Biochemist: The target is a zinc-binding alcohol dehydrogenase from the Terrabacteria group, possibly just one domain, and the binder is a nanobody.

Target: MAIFGQGVMGLAVTQLARLNGATVIAVDTMPRRLALVQELGAEYTLDANAFDAAQAIKALTNHRGADVSIEITGAYNALQSAVRAAAYNSRVVVAGFFQGDGRGVFLGEEFHHNRIQIIASQISGSAPRLAYRWDRLRLNQTIMQLQAQGRLKLTCLISHTFEAQQAAQALRLLDEHTADVVQVVLEF

Starting nanobody: QVQLVETGGGLVQAGGSLRLSCAASGSTFSILLMGWFRQAPGKEREFVATIYRGGDLTYYADSVKGRFTISRDNGKNMVYLQMHSLKPEDTAIYYCAAARGILTVEEEYYDYWGQGTQVTVSS

The two are predicted to dock like this:
Amino acid sequence: MAIFGQGVMGLAVTQLARLNGATVIAVDTMPRRLALVQELGAEYTLDANAFDAAQAIKALTNHRGADVSIEITGAYNALQSAVRAAAYNSRVVVAGFFQGDGRGVFLGEEFHHNRIQIIASQISGSAPRLAYRWDRLRLNQTIMQLQAQGRLKLTCLISHTFEAQQAAQALRLLDEHTADVVQVVLEF
Amino acid sequence: QVQLVETGGGLVQAGGSLRLSCAASGSTFSILLMGWFRQAPGKEREFVATIYRGGDLTYYADSVKGRFTISRDNGKNMVYLQMHSLKPEDTAIYYCAAARGILTVEEEYYDYWGQGTQVTVSS
């Protein structure tokens, strides 16, 4: 499984993929995030600034490609890499939010020739195919149980903590120093 | 534990060629990248080139791209740096390095280091 983007969501998805028995190839451009996701159990971590991510993923998978690609960054170039990295007749799950036009996504190449599926993963609720068994309450309870059991590590994802009255400073940090941030917390 | 030994350094005239070799020994099955860094006198150590253990992924610093070629023997723990069109600014101690976990060029993620070999390029 290839996971593009190692912000707080990618770091959580990596751990959940490991709990499901997947071999994880974690992709990001920020060395601090790559080091953290390696500690959280990614078998391979990949600096997409140094290597073409799709070529590297194919090399790591004996030229087969990833059985699932998960795109979290919301960057169109990462989506294109996720499509190029996917194995034949495999899916790309899009959890990221995209702004602007889709320039640099080539549907006439690997998408077409390899029968790739691109599937949106909306933040609101369960996927419709699972909604008959999984509601929001059950999802939340499951995550809390995994954390209580020590099987999902969330506190190490907190990079910065501010008092609630310091909210303007927290927003400035998010705006000006994004590379140093994983998760910001306000205390009340 | 991994040990890295560089060979092939020496004195060469500008425009000349050298081939560096790095032999890895010990518990080498966990190594993903082997590569080269260099340190000129009075300067910080800088990345030169790296190769994935499969041999099918390489990355080069812009300053050496097109002049240097990194290669390895398949299934062997030998990595080579073929240097062509050498310049006086290529004068440095060249270090072989190996990384286990992260496919990157950042030196802090290279776990094992050789002793270095001197390359001197005369004008």

Where is the site?

Structural biologist: It spans the target's strand from Tyr44 to Asp47, neighbouring helices, and a loop bearing Ala50 and Phe51. Numbering is sequential along each chain, with no antibody scheme. All structures and outcomes here come from computer prediction, not measurement.

Biochemist: The first step swaps Leu32→Lys in CDR1 and Leu103→Met in CDR3. Leu32 rests on target Tyr44. Leu103 pairs its backbone with target Thr45 and Asp47 and touches Leu46, Phe51 and Leu60. Would this variant bind less well?

Structural biologist: No, it is predicted to bind better, and both swaps stay. Lys32 keeps Tyr44 and adds a hydrogen bond to the target's Glu43 backbone, which may help. Met103 keeps the backbone pairing but loses Phe51. Neither swap can be credited alone.

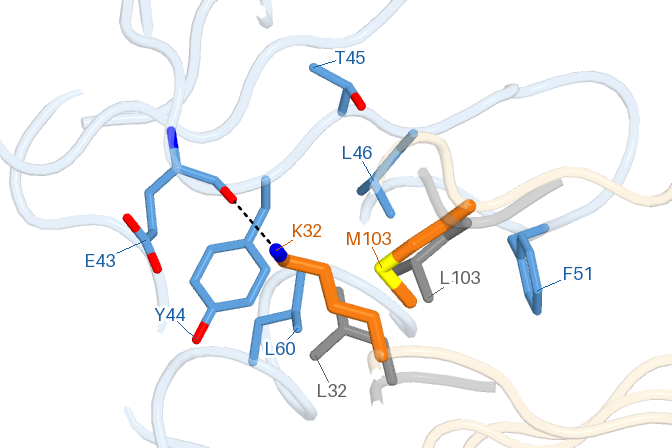
Leu32→Lys and Leu103→Met near target Glu43, Tyr44, Leu46 and Leu60, with old side chains gray, new ones orange and target residues blue. These views use one predicted model apiece and draw its polar contacts as dashes; some don't hold up in repeat predictions, and the text doesn't count them.

Biochemist: In CDR3, Ile102 contacts target Leu34 and Ala35, and Met103 contacts Leu46 and Leu60. Is it true that Ile102→Val with Met103→Leu would leave binding unaffected?

Structural biologist: No, predicted binding drops, so neither is kept. Both retain their partners and Leu103 adds target Thr45, so the contacts don't explain the loss.

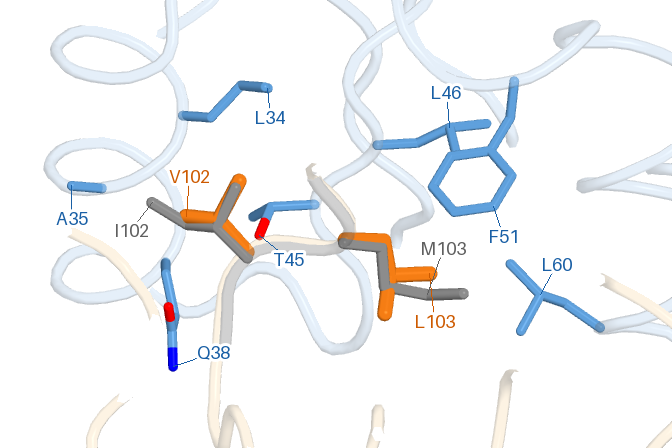
Ile102→Val and Met103→Leu beside target Leu34, Ala35, Leu46 and Leu60.

Biochemist: Asp56 in CDR2 grazes target His63, while Ile102 sits on Leu34 and Ala35. Would Asp56→Leu with Ile102→Gln tighten or loosen the grip?

Structural biologist: Loosen it greatly, by prediction, leaving no reliable binding arrangement. Polar glutamine may suit that nonpolar patch poorly, though either swap could be responsible. Both are dropped.

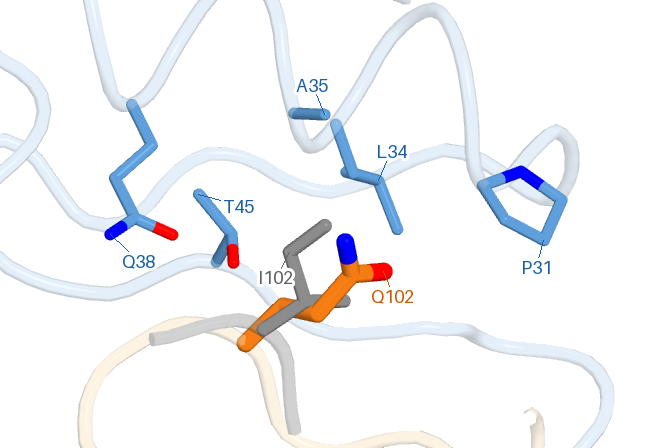
Ile102→Gln near target Pro31, Leu34, Ala35 and Gln38.

Biochemist: Met34 in CDR1 has no lasting target contact, and Ile102 still meets the target's Leu34 and Ala35. Does Met34→Val with Ile102→Val make the binder stickier?

Structural biologist: Yes, stickier in the model, and both carry forward. Val102 adds target Pro31 and a backbone hydrogen bond to Gln38, while Val34 stays off the interface. Since Val102 also appears in step two's weaker variant, its accompanying swap seems to matter.

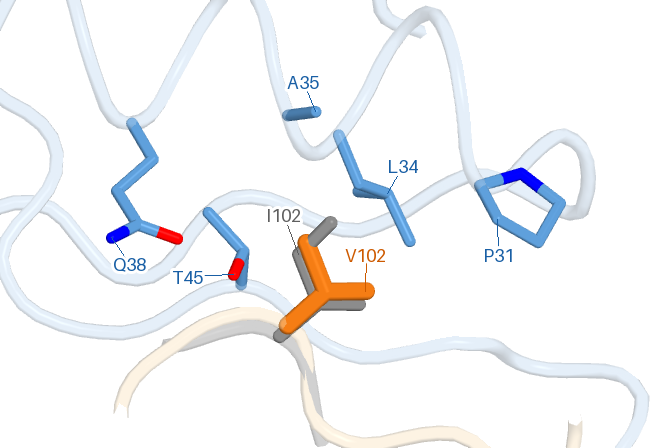
Ile102→Val beside target Pro31, Leu34, Ala35 and Gln38.

Biochemist: Tyr59 in CDR2 lies against target Ala50 and Phe51, and Gly101 in CDR3 skims Gln38 and Thr45. With Tyr59→Phe and Gly101→Ser, would it bind less well than the best design so far?

Structural biologist: Yes, less well, the model says, so both are discarded. Phe59 keeps the same partners. Ser101 presses on Gln38 and bonds to Thr45 through its backbone, but Val102 loses its Gln38 bond. Serine may disturb the loop, or Tyr59's hydroxyl may be missed.

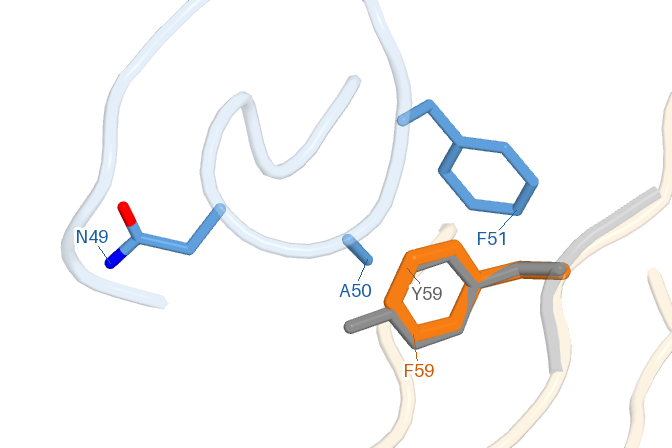
Tyr59→Phe next to target Asn49, Ala50 and Phe51.

Biochemist: Tyr52 in CDR2 touches target Leu60, and Val102 meets Pro31, Leu34, Ala35 and Gln38. Would Tyr52→Ile with Val102→Ile leave binding unaffected?

Structural biologist: No, computed binding falls, and neither stays. Ile52 shifts to target Ala56, Ile102 loses Pro31 and the Gln38 bond, and Lys32 loses its Glu43 bond. The nanobody may be seated differently, despite some new packing elsewhere.

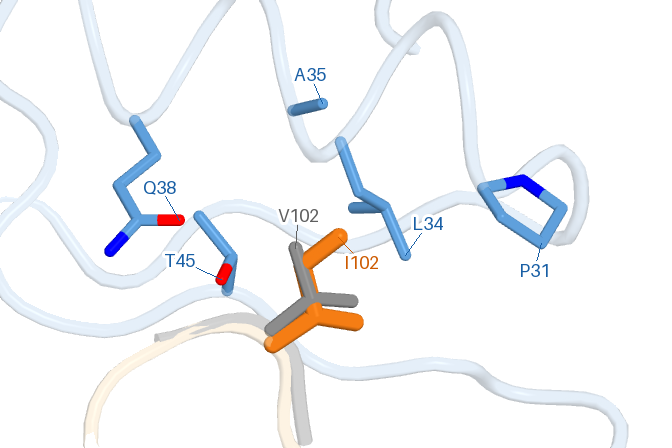
Val102→Ile near target Pro31, Leu34, Ala35 and Gln38.

Biochemist: Leu57 in CDR2 contacts target Phe51 and Ala56, and Thr104 in CDR3 hydrogen-bonds to Asp47. Would Leu57→Phe with Thr104→Gln tighten or loosen the grip?

Structural biologist: The prediction is a far looser grip, with no dependable placement on the target. Both side chains grow, so crowding is plausible at either position. Neither is kept.

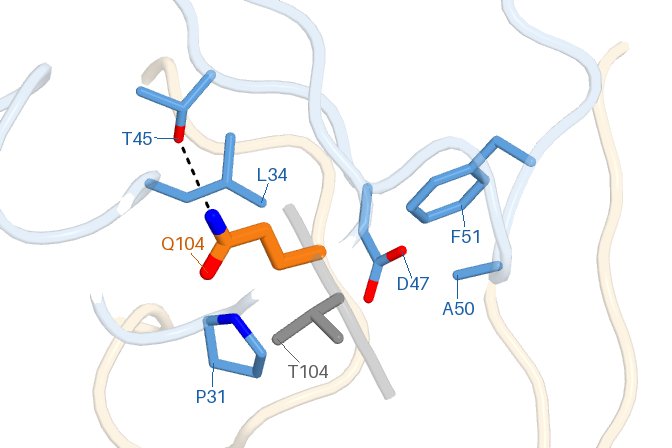
Thr104→Gln near target Pro31, Thr45, Asp47 and Ala50.

Biochemist: Leu33 in CDR1 leans on target Phe51. Does Leu33→His make the binder stickier?

Structural biologist: No, it is modelled as far less sticky, so leucine stays. His33 holds no consistent contact, and Lys32 comes off target Tyr44. New contacts elsewhere don't compensate, suggesting that Phe51 needs a nonpolar partner here.

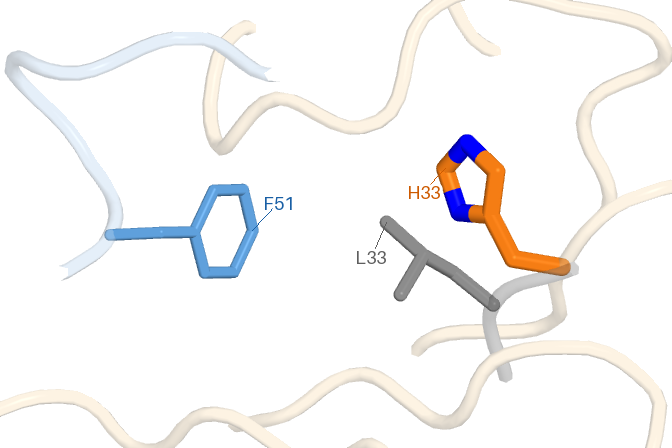
Leu33→His beside target Phe51.

Biochemist: Tyr59 covers target Ala50 and Phe51. Would the Tyr59→Thr variant bind less well than the best design so far?

Structural biologist: No, it is expected to bind better, and Thr59 carries forward. It keeps both partners and hydrogen-bonds to the Ala50 backbone, while binder Val105 gains contact with Ala50. The shorter side chain probably brings a hydroxyl within reach of that backbone, something phenylalanine cannot offer.

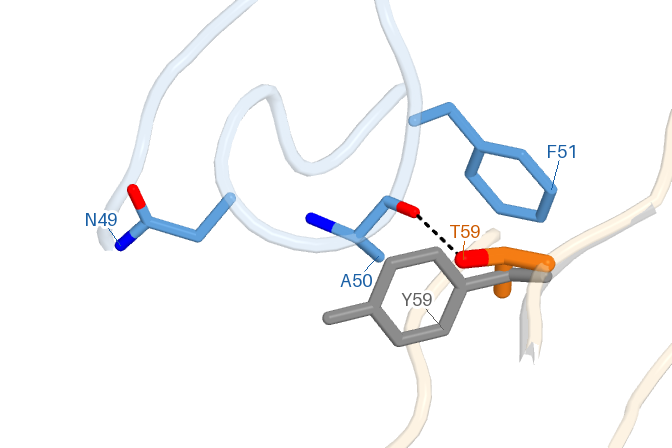
Tyr59→Thr next to target Asn49, Ala50 and Phe51.

Biochemist: Leu57 now touches target Phe51, Gln55 and Ala56, and Thr104 bonds to Asp47. Is binding unaffected by Leu57→Ile with Thr104→Val?

Structural biologist: No, it drops in the prediction, so both go. Ile57 trades Gln55 for target Ala59 and Leu60. Val104 touches Pro31 and Asp47, but lacks the hydroxyl to bond to the aspartate, a plausible cost. Val102's Gln38 bond also disappears.

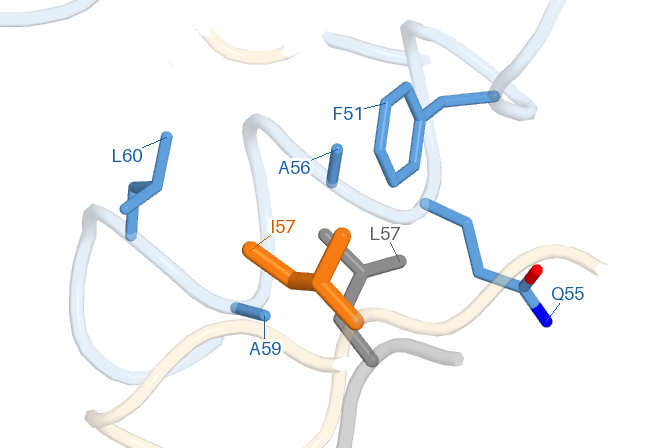
Leu57→Ile among target Phe51, Gln55, Ala56, Ala59 and Leu60.

Biochemist: Tyr109 in CDR3 lies on target Pro31 and hydrogen-bonds to the Arg32 backbone. Would Tyr109→Arg tighten or loosen the grip?

Structural biologist: Loosen it sharply in the model, so tyrosine remains. Arg109 only brushes Pro31, Arg32 and Ala35, and Val102's Gln38 bond is lost. Aromatic rings pack well on proline, and a positive charge may be unwelcome beside the target's arginine.

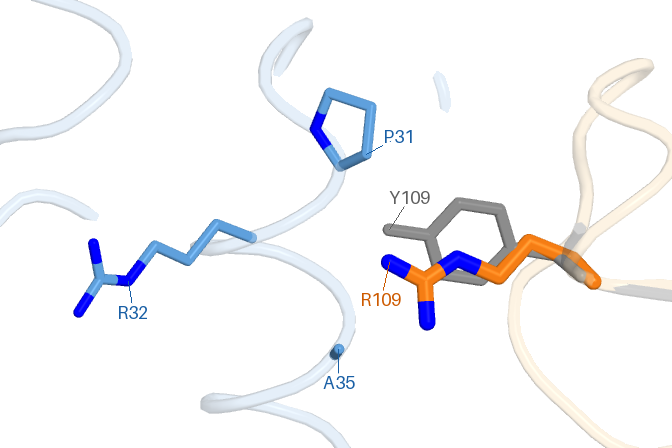
Tyr109→Arg near target Pro31, Arg32 and Ala35.

Biochemist: Leu57 sits against target Phe51, Gln55 and Ala56, and its neighbour Thr58 hardly reaches Phe51. Does Leu57→Ile with Thr58→Asn make it stickier?

Structural biologist: No, predicted stickiness is about equal, and neither is adopted. Ile57 again trades Gln55 for Ala59 and Leu60, and Asn58 stays peripheral. Isoleucine looks tolerated, which points to Thr104→Val as the likelier problem in step ten.

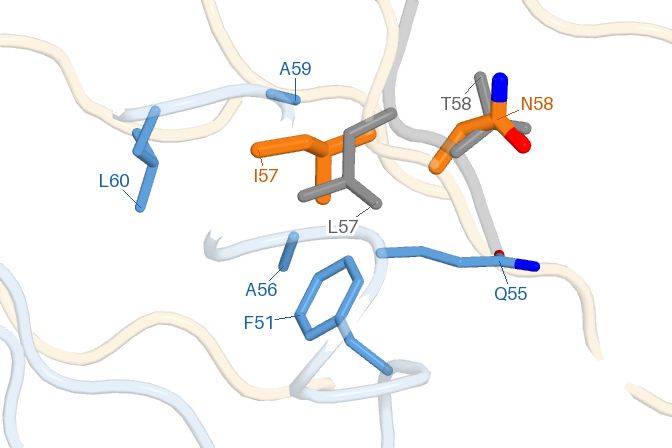
Leu57→Ile and Thr58→Asn near target Phe51, Ala56, Ala59 and Leu60.

Biochemist: Thr50 in CDR2 contacts target Phe51, and Tyr109 holds Pro31 and Arg32. Would Thr50→Ser with Tyr109→Ile bind less well?

Structural biologist: Yes, far less well by prediction, with no trustworthy complex, so both are dropped. Losing tyrosine's ring and hydroxyl fits the arginine result, though removing threonine's methyl beside Phe51 may contribute.

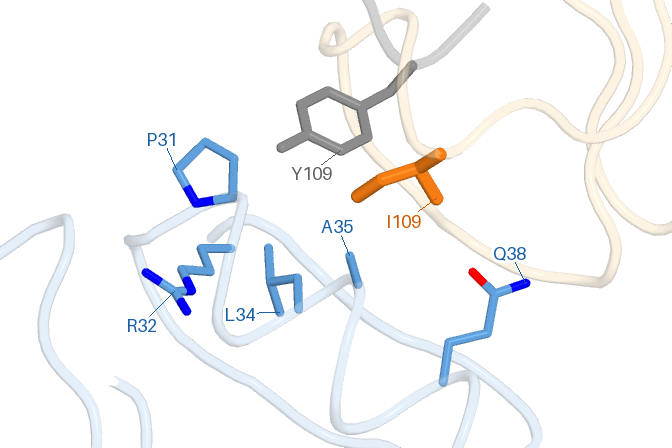
Tyr109→Ile near target Pro31, Arg32, Leu34 and Ala35.

Biochemist: Tyr52 rests on target Leu60, and Thr104 bonds to Asp47. Is it true that Tyr52→Asp with Thr104→Phe would leave binding unaffected?

Structural biologist: No, modelled binding drops steeply, no convincing arrangement emerges, and neither stays. A charge beside Leu60 could hurt, as could a bulky ring unable to hydrogen-bond to Asp47.

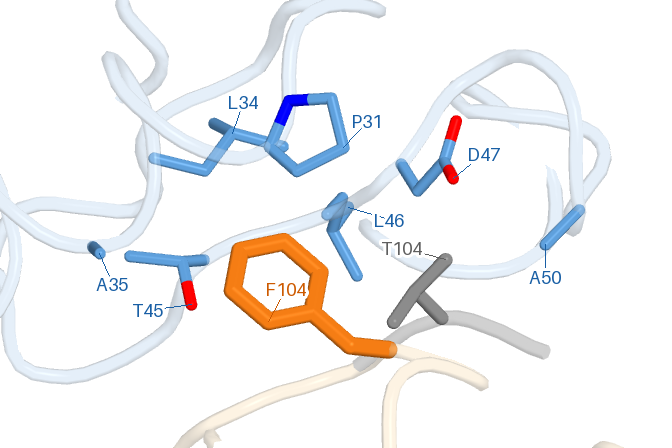
Thr104→Phe near target Pro31, Thr45, Leu46 and Asp47.

Biochemist: Lys32 touches target Tyr44 and bonds to the Glu43 backbone, and Tyr52 meets Leu60. Would Lys32→Arg with Tyr52→Asn tighten or loosen the grip?

Structural biologist: Neither, likely, on the prediction, so they aren't adopted. Arg32 keeps both contacts and adds a salt bridge to Glu43, while Asn52 leaves Leu60 and just grazes target Ala59. A gain may offset a loss, or both may matter little.

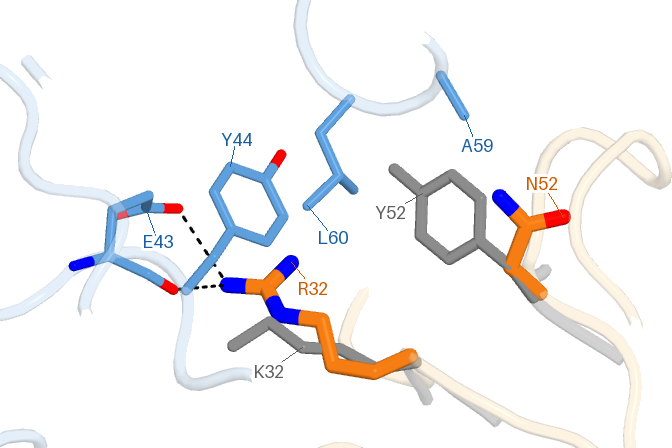
Lys32→Arg and Tyr52→Asn near target Glu43, Tyr44, Ala59 and Leu60.

Biochemist: Which design is best overall?

Structural biologist: The one from step nine, carrying Leu32→Lys, Met34→Val, Tyr59→Thr, Ile102→Val and Leu103→Met. It is predicted to bind far better than the start, with a confidently modelled interface.

Its sequence: QVQLVETGGGLVQAGGSLRLSCAASGSTFSIKLVGWFRQAPGKEREFVATIYRGGDLTTYADSVKGRFTISRDNGKNMVYLQMHSLKPEDTAIYYCAAARGVMTVEEEYYDYWGQGTQVTVSS

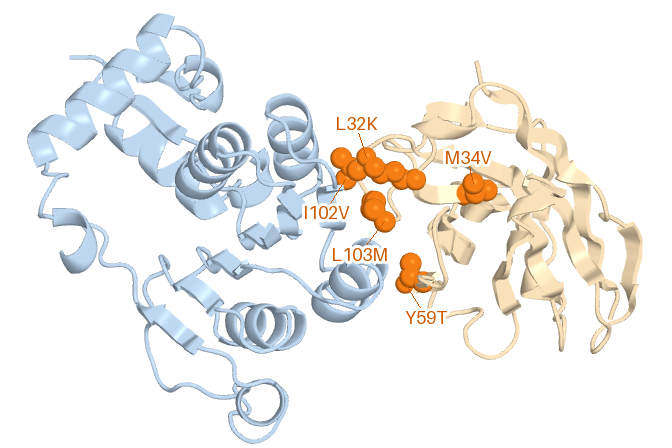
The whole final complex, with the target pale blue, the binder pale orange and side chains that differ from the start as orange spheres.

Biochemist: So what does this target want from a binder?

Structural biologist: The predictions favor a CDR3 whose backbone pairs with target Thr45 and Asp47 at Met103. Around it, they favor compact, nonpolar Val102 against the target's Leu34 helix, Thr104's hydroxyl on Asp47, and Tyr109's ring on Pro31.

Target Phe51 draws nonpolar packing from binder Leu33, Thr50 and leucine or isoleucine at 57, while short, hydroxyl-bearing Thr59 reaches the Ala50 backbone. A long, basic side chain at binder position 32 suits target Glu43 and Tyr44.

The clearest things to avoid are histidine at binder position 33 and arginine at 109. Bulk at 57, glutamine at 102, aspartate at 52 and replacing Thr104 also look unfavorable, though that evidence comes only from paired swaps.